Designing a minibinder against an EfeO-type cupredoxin-like protein

The target is an EfeO-type cupredoxin-like domain-containing protein from an Acidimicrobiaceae bacterium.

Target sequence: MFVTLRGGGESTSPDPPGLTTITAIDFAYSPELIKTGGDVTLRLRNEGAVYHDLRIEGIDDFSLEALPDEDDTGSVKLESGSYVLFCSVPGHQDAGMIGELLVS

Starting binder sequence: QSKSSKLSAEEEKLIFIIQDGMQQFKILVAKLNSGSGSSSTERQMSKIYKGLKKKVEGNPEAKEIFEEKHDEILNS

Predicted structure:
């Protein structure tokens, strides 16, 4: 019997296959380059002191956001290609909160 | 005493973090003051305050800047 839980907030699941954790620190993502398969699961972990988000350029229905000492996890299916990850908080991208997601 | 204004990259980044976080905090305070806030607004303010407070604890000058900006926002 397999039951798929709906939505965010899952607390009992094992680590999903392909989970990639991205740490927000000092107006940067770490790592800045992420390689995944097309079933993309990302965790934004905010180890900084301010609010951050993570958006994927061109993919309007995916975003993660986290307050200090919180994390957020989300999944999206993406075609193979290169995607820009960025923080939409004003000034953060210019300060270095930009990354690259390579989907193979 | 030296009046050197040259800051290390780490010090410049810390000051920017304080400025950015206090700008985020100021926006949330304004939301509360206008009656648009909620318990989520207060939670966000608390998380930002605590994050900045933790970030500056190892730097007395940064802590002073943080506290001054916090007081300015609450008294304005």

All structures and binding effects here are computed predictions, and none has been measured.

1. Is the binder candidate Phe16→Gln/Arg43→Phe a predicted gain, a loss or neutral for binding, relative to its parent, the best design so far? Result: Loss. In the starting design, Phe16 on helix 1 lies against target Phe27, and Arg43 on helix 2 forms a salt bridge with target Glu70. The candidate cannot be placed reliably on the target. Giving up an aromatic contact and a charge pair together could explain this, though their shares are unknown.

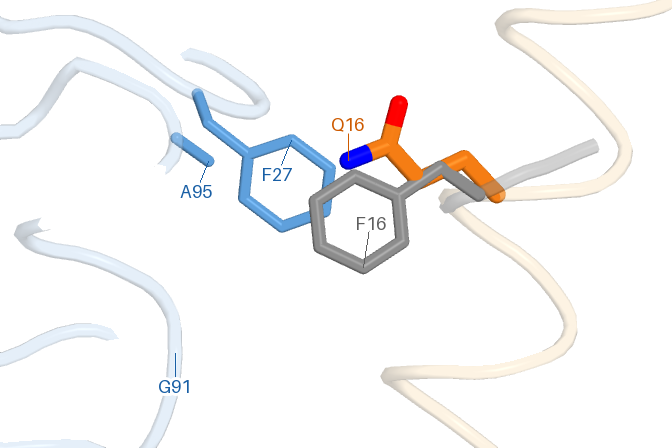
Phe16→Gln near target Phe27, Gly91 and Ala95, with the old side chain gray, the new one orange and target residues blue. Throughout, dashed lines are the polar contacts of just the one model drawn; only those that persist from model to model count as bonds in the text.

2. Is Gln1→Gly/Gly51→Ala predicted to bind the target more strongly? Result: Yes, much more strongly. Binder position 1 lies in a loop and makes no lasting target contact in either form. On helix 2, Gly51 only grazes target Ala49 and Pro68, whereas Ala51 nestles against both. The added methyl group plausibly fills a small gap, and alanine also favors a helix more than glycine does. Ala51 is the likelier contributor, although it is not tested alone. The candidate becomes the parent.

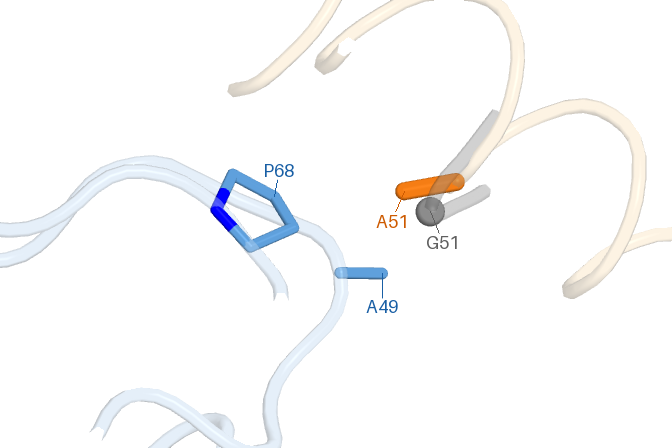
Gly51→Ala beside target Ala49 and Pro68.

3. How does Lys13→His/Ile27→Asp change predicted affinity? Result: It probably raises it. On helix 1, His13 does what lysine did, hydrogen bonding to the backbone of target Asp26 and resting on target Phe27. Binder position 27 has no sustained target contact before or after. Elsewhere, the binder's Asp20 picks up a contact with target Phe27, but the contacts at the edited positions do not explain the gain. Both edits are carried into the new parent.

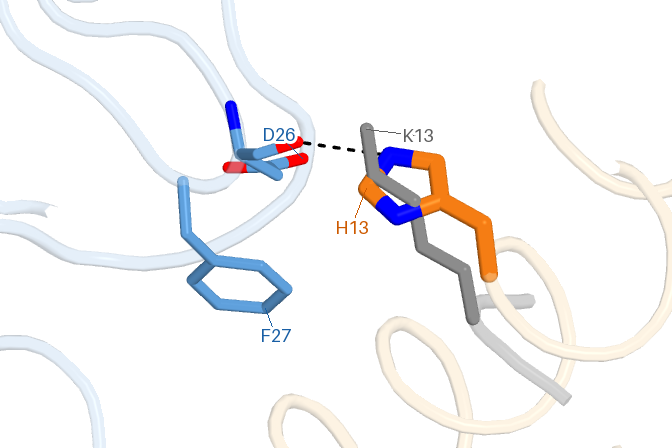
Lys13→His beside target Asp26 and Phe27.

4. Is His13→Arg/Lys47→Arg predicted to bind worse than the parent? Result: Yes, far worse. Arg13 only brushes target Asp26, losing histidine's backbone hydrogen bond and its contact with target Phe27. On helix 2, Arg47 preserves what lysine had: packing against target Leu67 and Glu70, a hydrogen bond to the target's Pro68 backbone, and a salt bridge with that same Glu70. The lost contacts point toward position 13, without clearing Arg47.

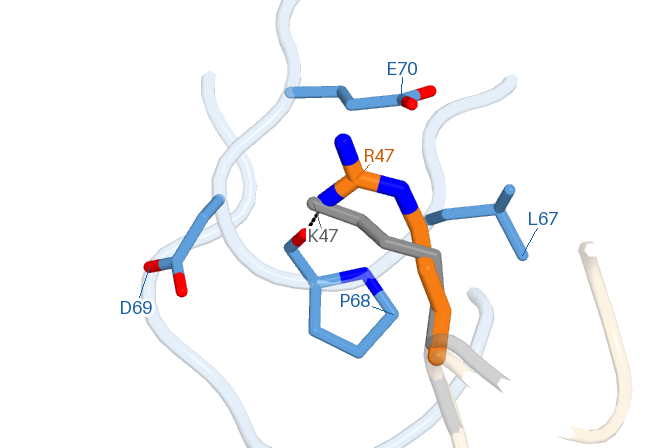
Lys47→Arg among target Leu67, Pro68, Asp69 and Glu70.

5. Label Phe16→Val/Gly21→Ala as a predicted gain, loss or neutral change in binding. Result: A large loss. The parent's Phe16 spans target Phe27 and Ala95, while the shorter valine reaches only the first. Gly21, also on helix 1, sits just within reach of target Val50, and alanine adds only a glancing touch on target Ala49. The smaller nonpolar patch at 16 may be responsible, as may crowding at 21.

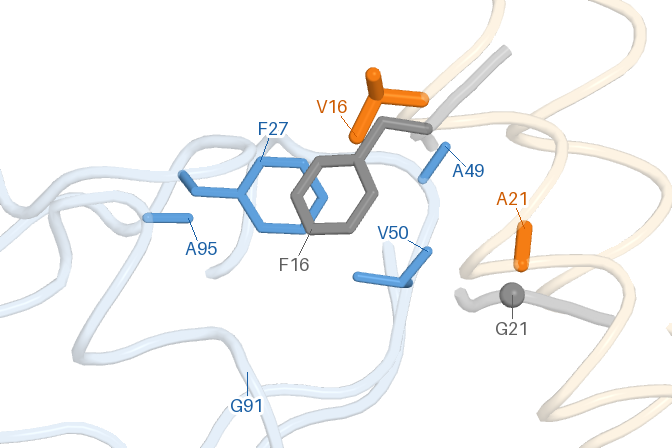
Phe16→Val and Gly21→Ala near target Phe27, Ala49, Val50 and Ala95.

6. Is Lys47→Gln/Ile48→Leu expected to bind more strongly? Result: No, it appears comparable. Uncharged Gln47 keeps the contact with target Leu67 and the hydrogen bond to the target's Pro68 backbone, but lets go of target Glu70. Next door on helix 2, Leu48 trades isoleucine's contact with target Leu67 for target Val50 and Pro68. Either the salt bridge at 47 is dispensable or the new packing offsets its loss. The parent is retained.

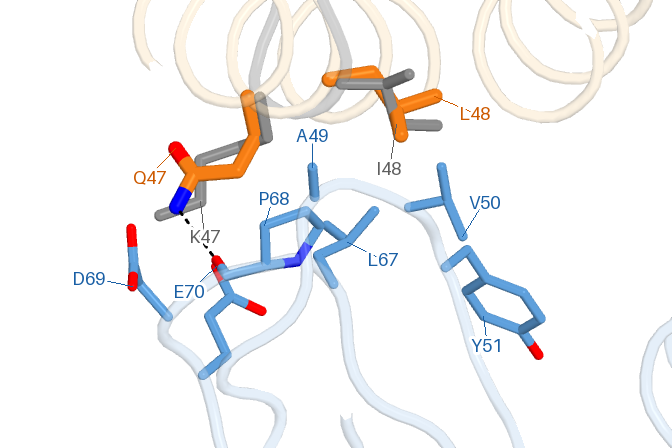
Lys47→Gln and Ile48→Leu near target Val50, Leu67, Pro68 and Glu70.

7. What does His13→Lys/Gln24→Met do to predicted affinity? Result: It probably lowers it sharply. No dependable binding arrangement emerges. The parent's Gln24, on helix 1, lies against target Val50 and Tyr51 and hydrogen bonds to that tyrosine's backbone. Methionine has similar reach but lacks the amide for this bond. Since earlier designs dock with Lys13, Met24 is the stronger suspect.

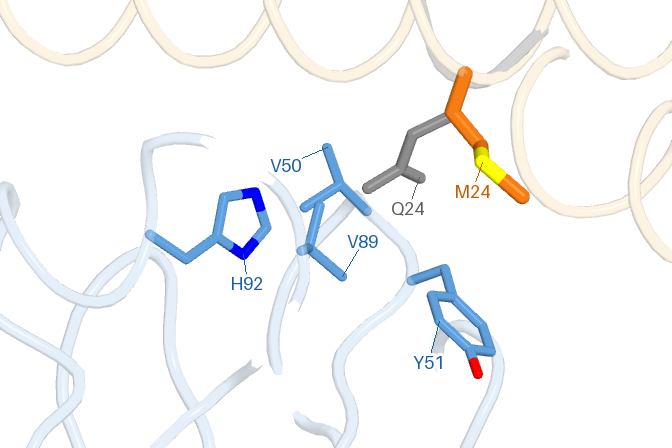
Gln24→Met, overlaid on the parent's pose, near target Val50, Tyr51 and His92.

8. Is His13→Lys/Ala51→Ile a worse binder than the parent in the predictions? Result: Yes, by a wide margin. The model finds no convincing placement. Lysine has already made the same contacts as histidine at binder position 13, which directs attention to 51. Isoleucine's branched side chain may be too large for the space that alanine occupies against target Ala49 and Pro68.

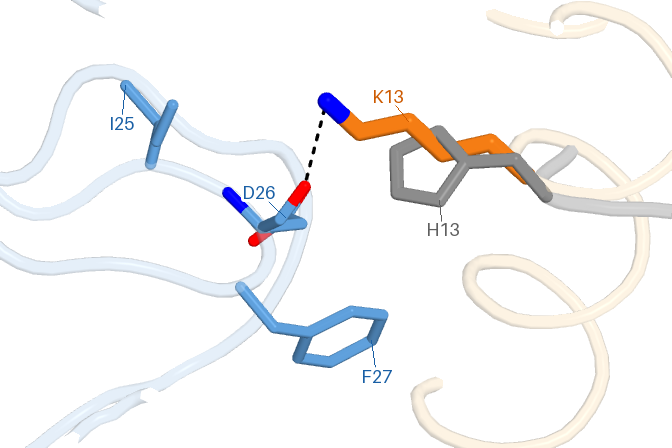
His13→Lys beside target Ile25, Asp26 and Phe27.

9. Is Gly21→Leu/Gln24→Phe a gain, a loss or neutral for modelled binding? Result: A large loss. The candidate's position on the target is uncertain, so only the parent's contacts can guide us. Leucine adds bulk where glycine skims target Val50, and phenylalanine cannot supply glutamine's hydrogen bond to the target's Tyr51 backbone. Either change could keep helix 1 from seating.

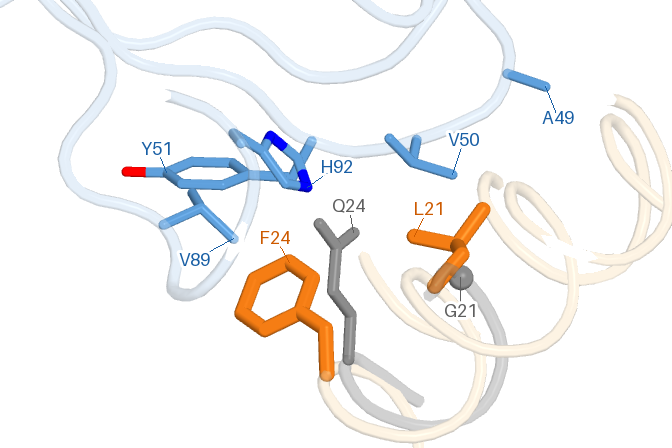
Gly21→Leu and Gln24→Phe, overlaid on the parent's pose, near target Ala49, Val50 and Tyr51.

10. Is Phe16→Tyr/Ile17→Arg predicted to bind more tightly? Result: No, it appears to bind much more weakly. Tyr16 stays on target Phe27 but loses target Ala95. On helix 1, Arg17 retains isoleucine's contacts with target Asp26 and Phe27 and adds a salt bridge to the aspartate, while the binder's Lys47 gains packing on target Pro68. The additions evidently fall short, perhaps because burying a hydroxyl or a charge is costly where nonpolar groups sat.

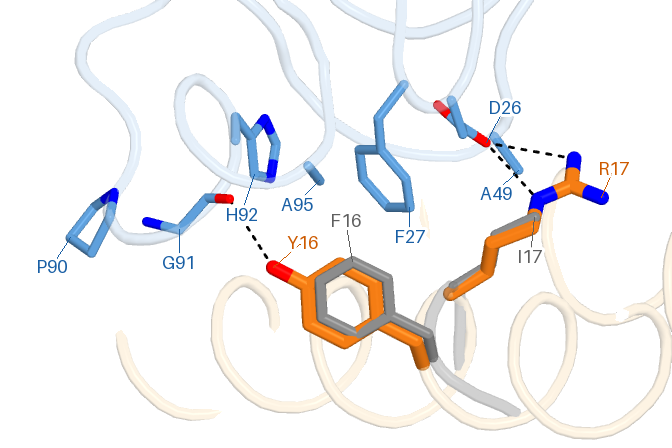
Phe16→Tyr and Ile17→Arg near target Asp26, Phe27 and Ala95.

11. How does Gln24→Phe/Lys47→Arg affect expected affinity? Result: It probably lowers it greatly. The complex is not predicted with any certainty. Arg47 reproduces lysine's contacts in candidate 4, whereas Phe24 again removes the side-chain hydrogen bond to the target's Tyr51 backbone. That makes position 24 the more plausible cause, though both candidates carrying Arg47 fare badly.

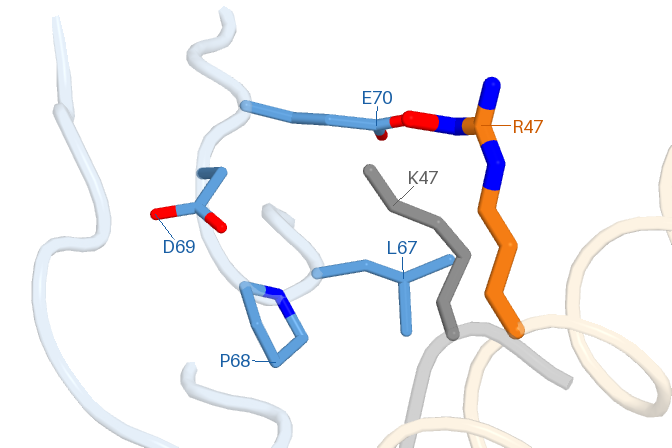
Lys47→Arg beside target Leu67, Pro68, Asp69 and Glu70.

12. Is Ile17→Met/Asp20→Glu predicted to bind worse than the parent? Result: Yes, much worse. Met17 keeps target Asp26 but leaves target Phe27 for target Ala49. On helix 1, Glu20 preserves aspartate's hydrogen bond to target His92 and its contact with target Phe27, while its other packing shifts from the histidine to target Val50. The binder's Leu52 also settles against target Ala49. These new contacts may be poor substitutes for isoleucine's fit against the aromatic ring.

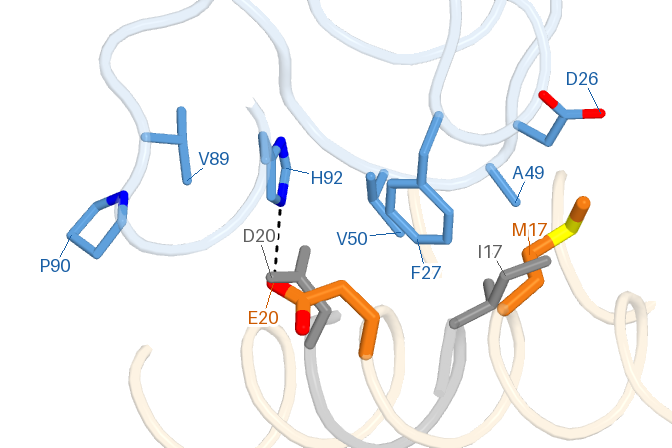
Ile17→Met and Asp20→Glu near target Asp26, Phe27, Ala49, Val50 and His92.

13. Label Asp20→Glu/Lys55→Ala as a gain, loss or neutral change in predicted binding. Result: Neutral. Glu20 no longer lies snugly against target His92, but still hydrogen bonds to it and contacts target Phe27. On helix 2, Ala55 hardly reaches target Ala49, where lysine rested. Both edits seem tolerated, which suggests that Met17 is the main problem in candidate 12. The parent stays unchanged.

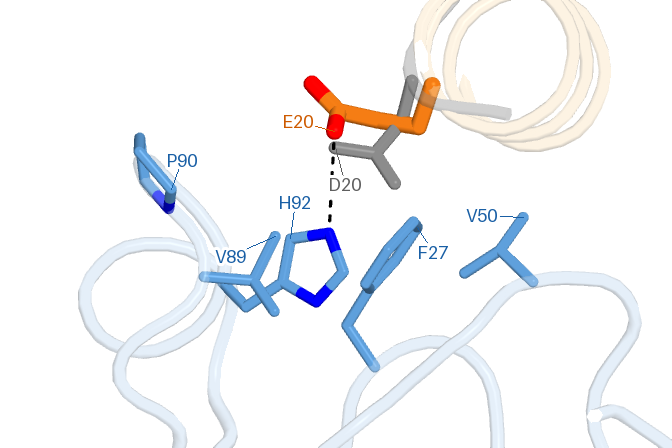
Asp20→Glu near target Phe27, Val50 and His92.

14. Does Ile17→Val/Ala51→Phe bind more strongly in the model? Result: No, it appears far weaker. No trustworthy docking is obtained. Valine removes a carbon from the side chain that meets target Asp26 and Phe27, while phenylalanine puts a whole ring where a methyl group meets target Ala49 and Pro68. Crowding at 51 would fit candidate 8, but thinner packing at 17 may contribute.

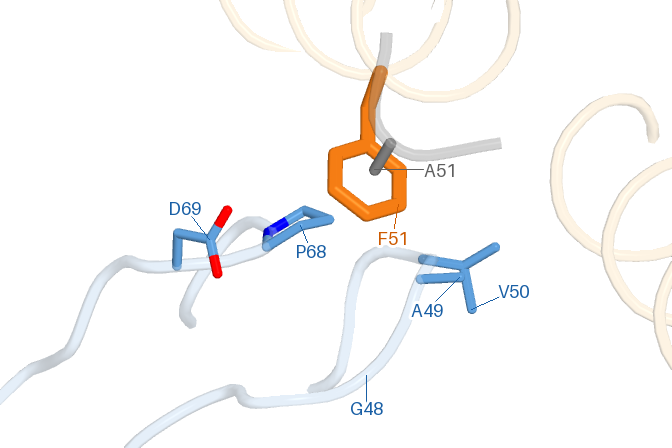
Ala51→Phe near target Ala49, Val50 and Pro68.

15. How does Asp20→Phe/Ala51→Arg change computed affinity? Result: It probably lowers it steeply. The binding geometry is left unresolved. Phenylalanine cannot make the hydrogen bond to target His92 that both aspartate and glutamate provide. Arginine brings length and charge to the small nonpolar site at target Ala49 and Pro68. Either could account for the loss.

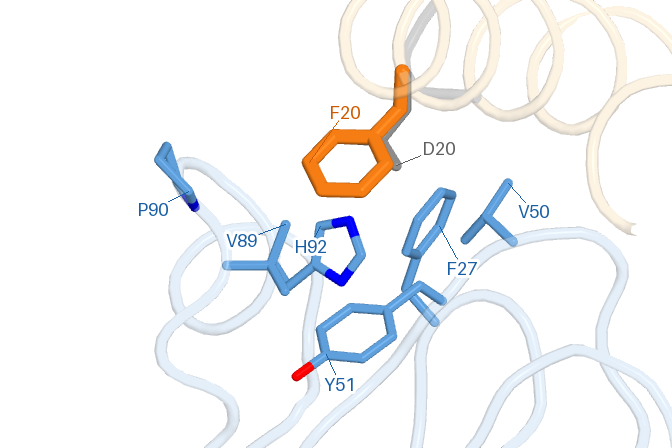
Asp20→Phe, overlaid on the parent's pose, near target Phe27, Val50 and His92.

16. Is Asp20→Glu/Ala51→Val expected to bind worse than the parent? Result: Yes, far worse. Glu20 still engages target Phe27 and His92, hydrogen bond included, and Val51 still meets target Ala49 and Pro68. The binder's Lys47, however, gains packing on target Pro68 and loses its salt bridge with target Glu70. Because Glu20 is tolerated in candidate 13, valine is the likelier cause. Its branching may nudge helix 2 out of place, and it favors a helix less than alanine does.

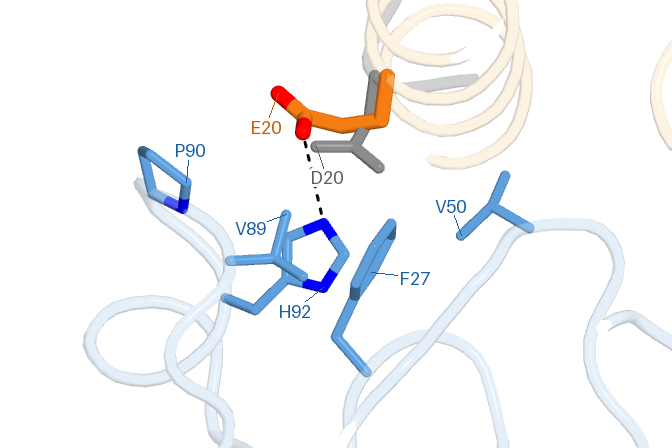
Asp20→Glu beside target Phe27, Val89, Pro90 and His92.

17. Is Arg43→Ala/Ala51→Ile a predicted gain, a loss or neutral for binding? Result: A large loss. The model cannot settle on a bound arrangement. Alanine cannot form arginine's salt bridge with target Glu70, and isoleucine again enlarges the residue facing target Ala49 and Pro68. Ile51 also accompanies a large loss when Arg43 is intact, so this says little about the salt bridge's own worth.

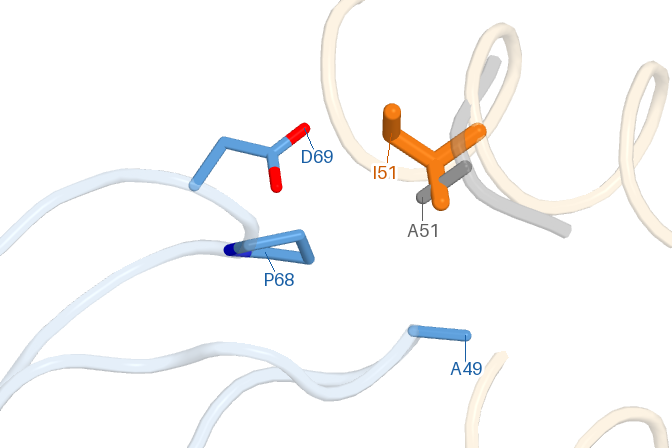
Ala51→Ile beside target Ala49, Pro68 and Asp69.

18. Is Gly21→Leu/Leu52→Ile predicted to bind more strongly? Result: No, much more weakly. The candidate has no well-defined position on the target. In the parent, Gly21 lightly touches target Val50, and Leu52 on helix 2 skims target Ala49 and Val50. Such faint contact need not mean spare room: every candidate that enlarges position 21 fares badly, although the altered branching at 52 could also matter here.

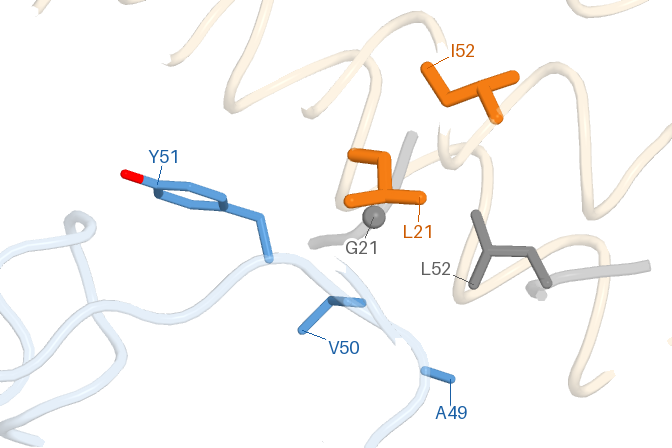
Gly21→Leu and Leu52→Ile near target Ala49, Val50 and Tyr51.

19. What does Gln24→Ile/Arg43→Asn do to predicted affinity? Result: It probably lowers it a great deal. The modelled placement is unreliable. Isoleucine lacks the amide that bonds to the target's Tyr51 backbone, and asparagine, short and uncharged, cannot form a salt bridge with target Glu70. Removing a polar anchor from each helix is a plausible explanation, though the two effects cannot be separated.

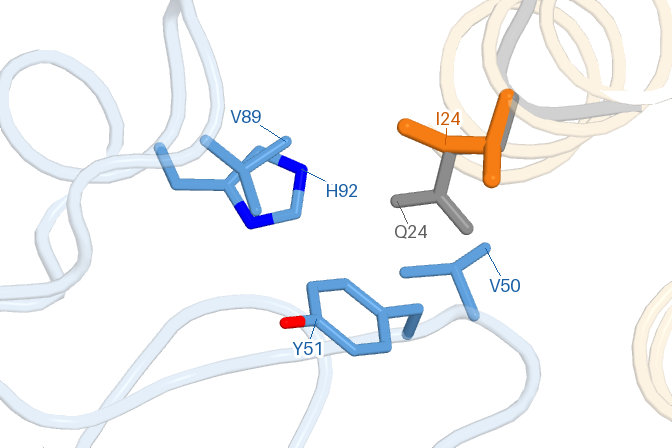
Gln24→Ile, overlaid on the parent's pose, near target Val50, Tyr51 and His92.

The best design overall is candidate 3, carrying Gln1→Gly/Lys13→His/Ile27→Asp/Gly51→Ala. It is predicted to bind far better than the starting design, and its interface is modelled with confidence.

Final binder sequence: GSKSSKLSAEEEHLIFIIQDGMQQFKDLVAKLNSGSGSSSTERQMSKIYKALKKKVEGNPEAKEIFEEKHDEILNS

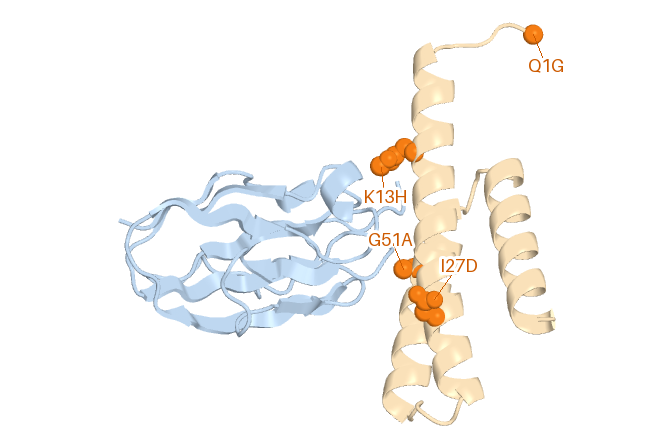
The whole final complex, with the target pale blue, the binder pale orange and side chains that differ from the start shown as orange spheres.

What does this target want from a binder? Every candidate pairs two edits, so single-position preferences remain inferences. On helix 1, the predictions favor surrounding target Phe27 with His13, nonpolar Phe16 and Ile17, and an acidic residue at 20. His13 also bonds to the target's Asp26 backbone, and Phe16 extends to target Ala95. Aspartate at 20, or apparently glutamate, supplies the hydrogen bond to target His92. Glycine is favored at 21, and glutamine at 24 for its bond to the target's Tyr51 backbone.

On helix 2, the predictions favor alanine at 51, just enough side chain to meet target Ala49 and Pro68. Arg43 and Lys47 pair with target Glu70, and Gln44, Lys47 and Ile48 cover target Leu67. Gln47 with Leu48 is tolerated, as is Ala55 alongside Glu20.

The predictions argue against anything larger than alanine at 51, added bulk at 21, nonpolar replacements at 20 or 24, arginine at 13, and the tested substitutes for Phe16, Ile17 and Arg43. Overall, they favor close fit with the hydrogen bonds preserved over larger side chains or extra charge pairs.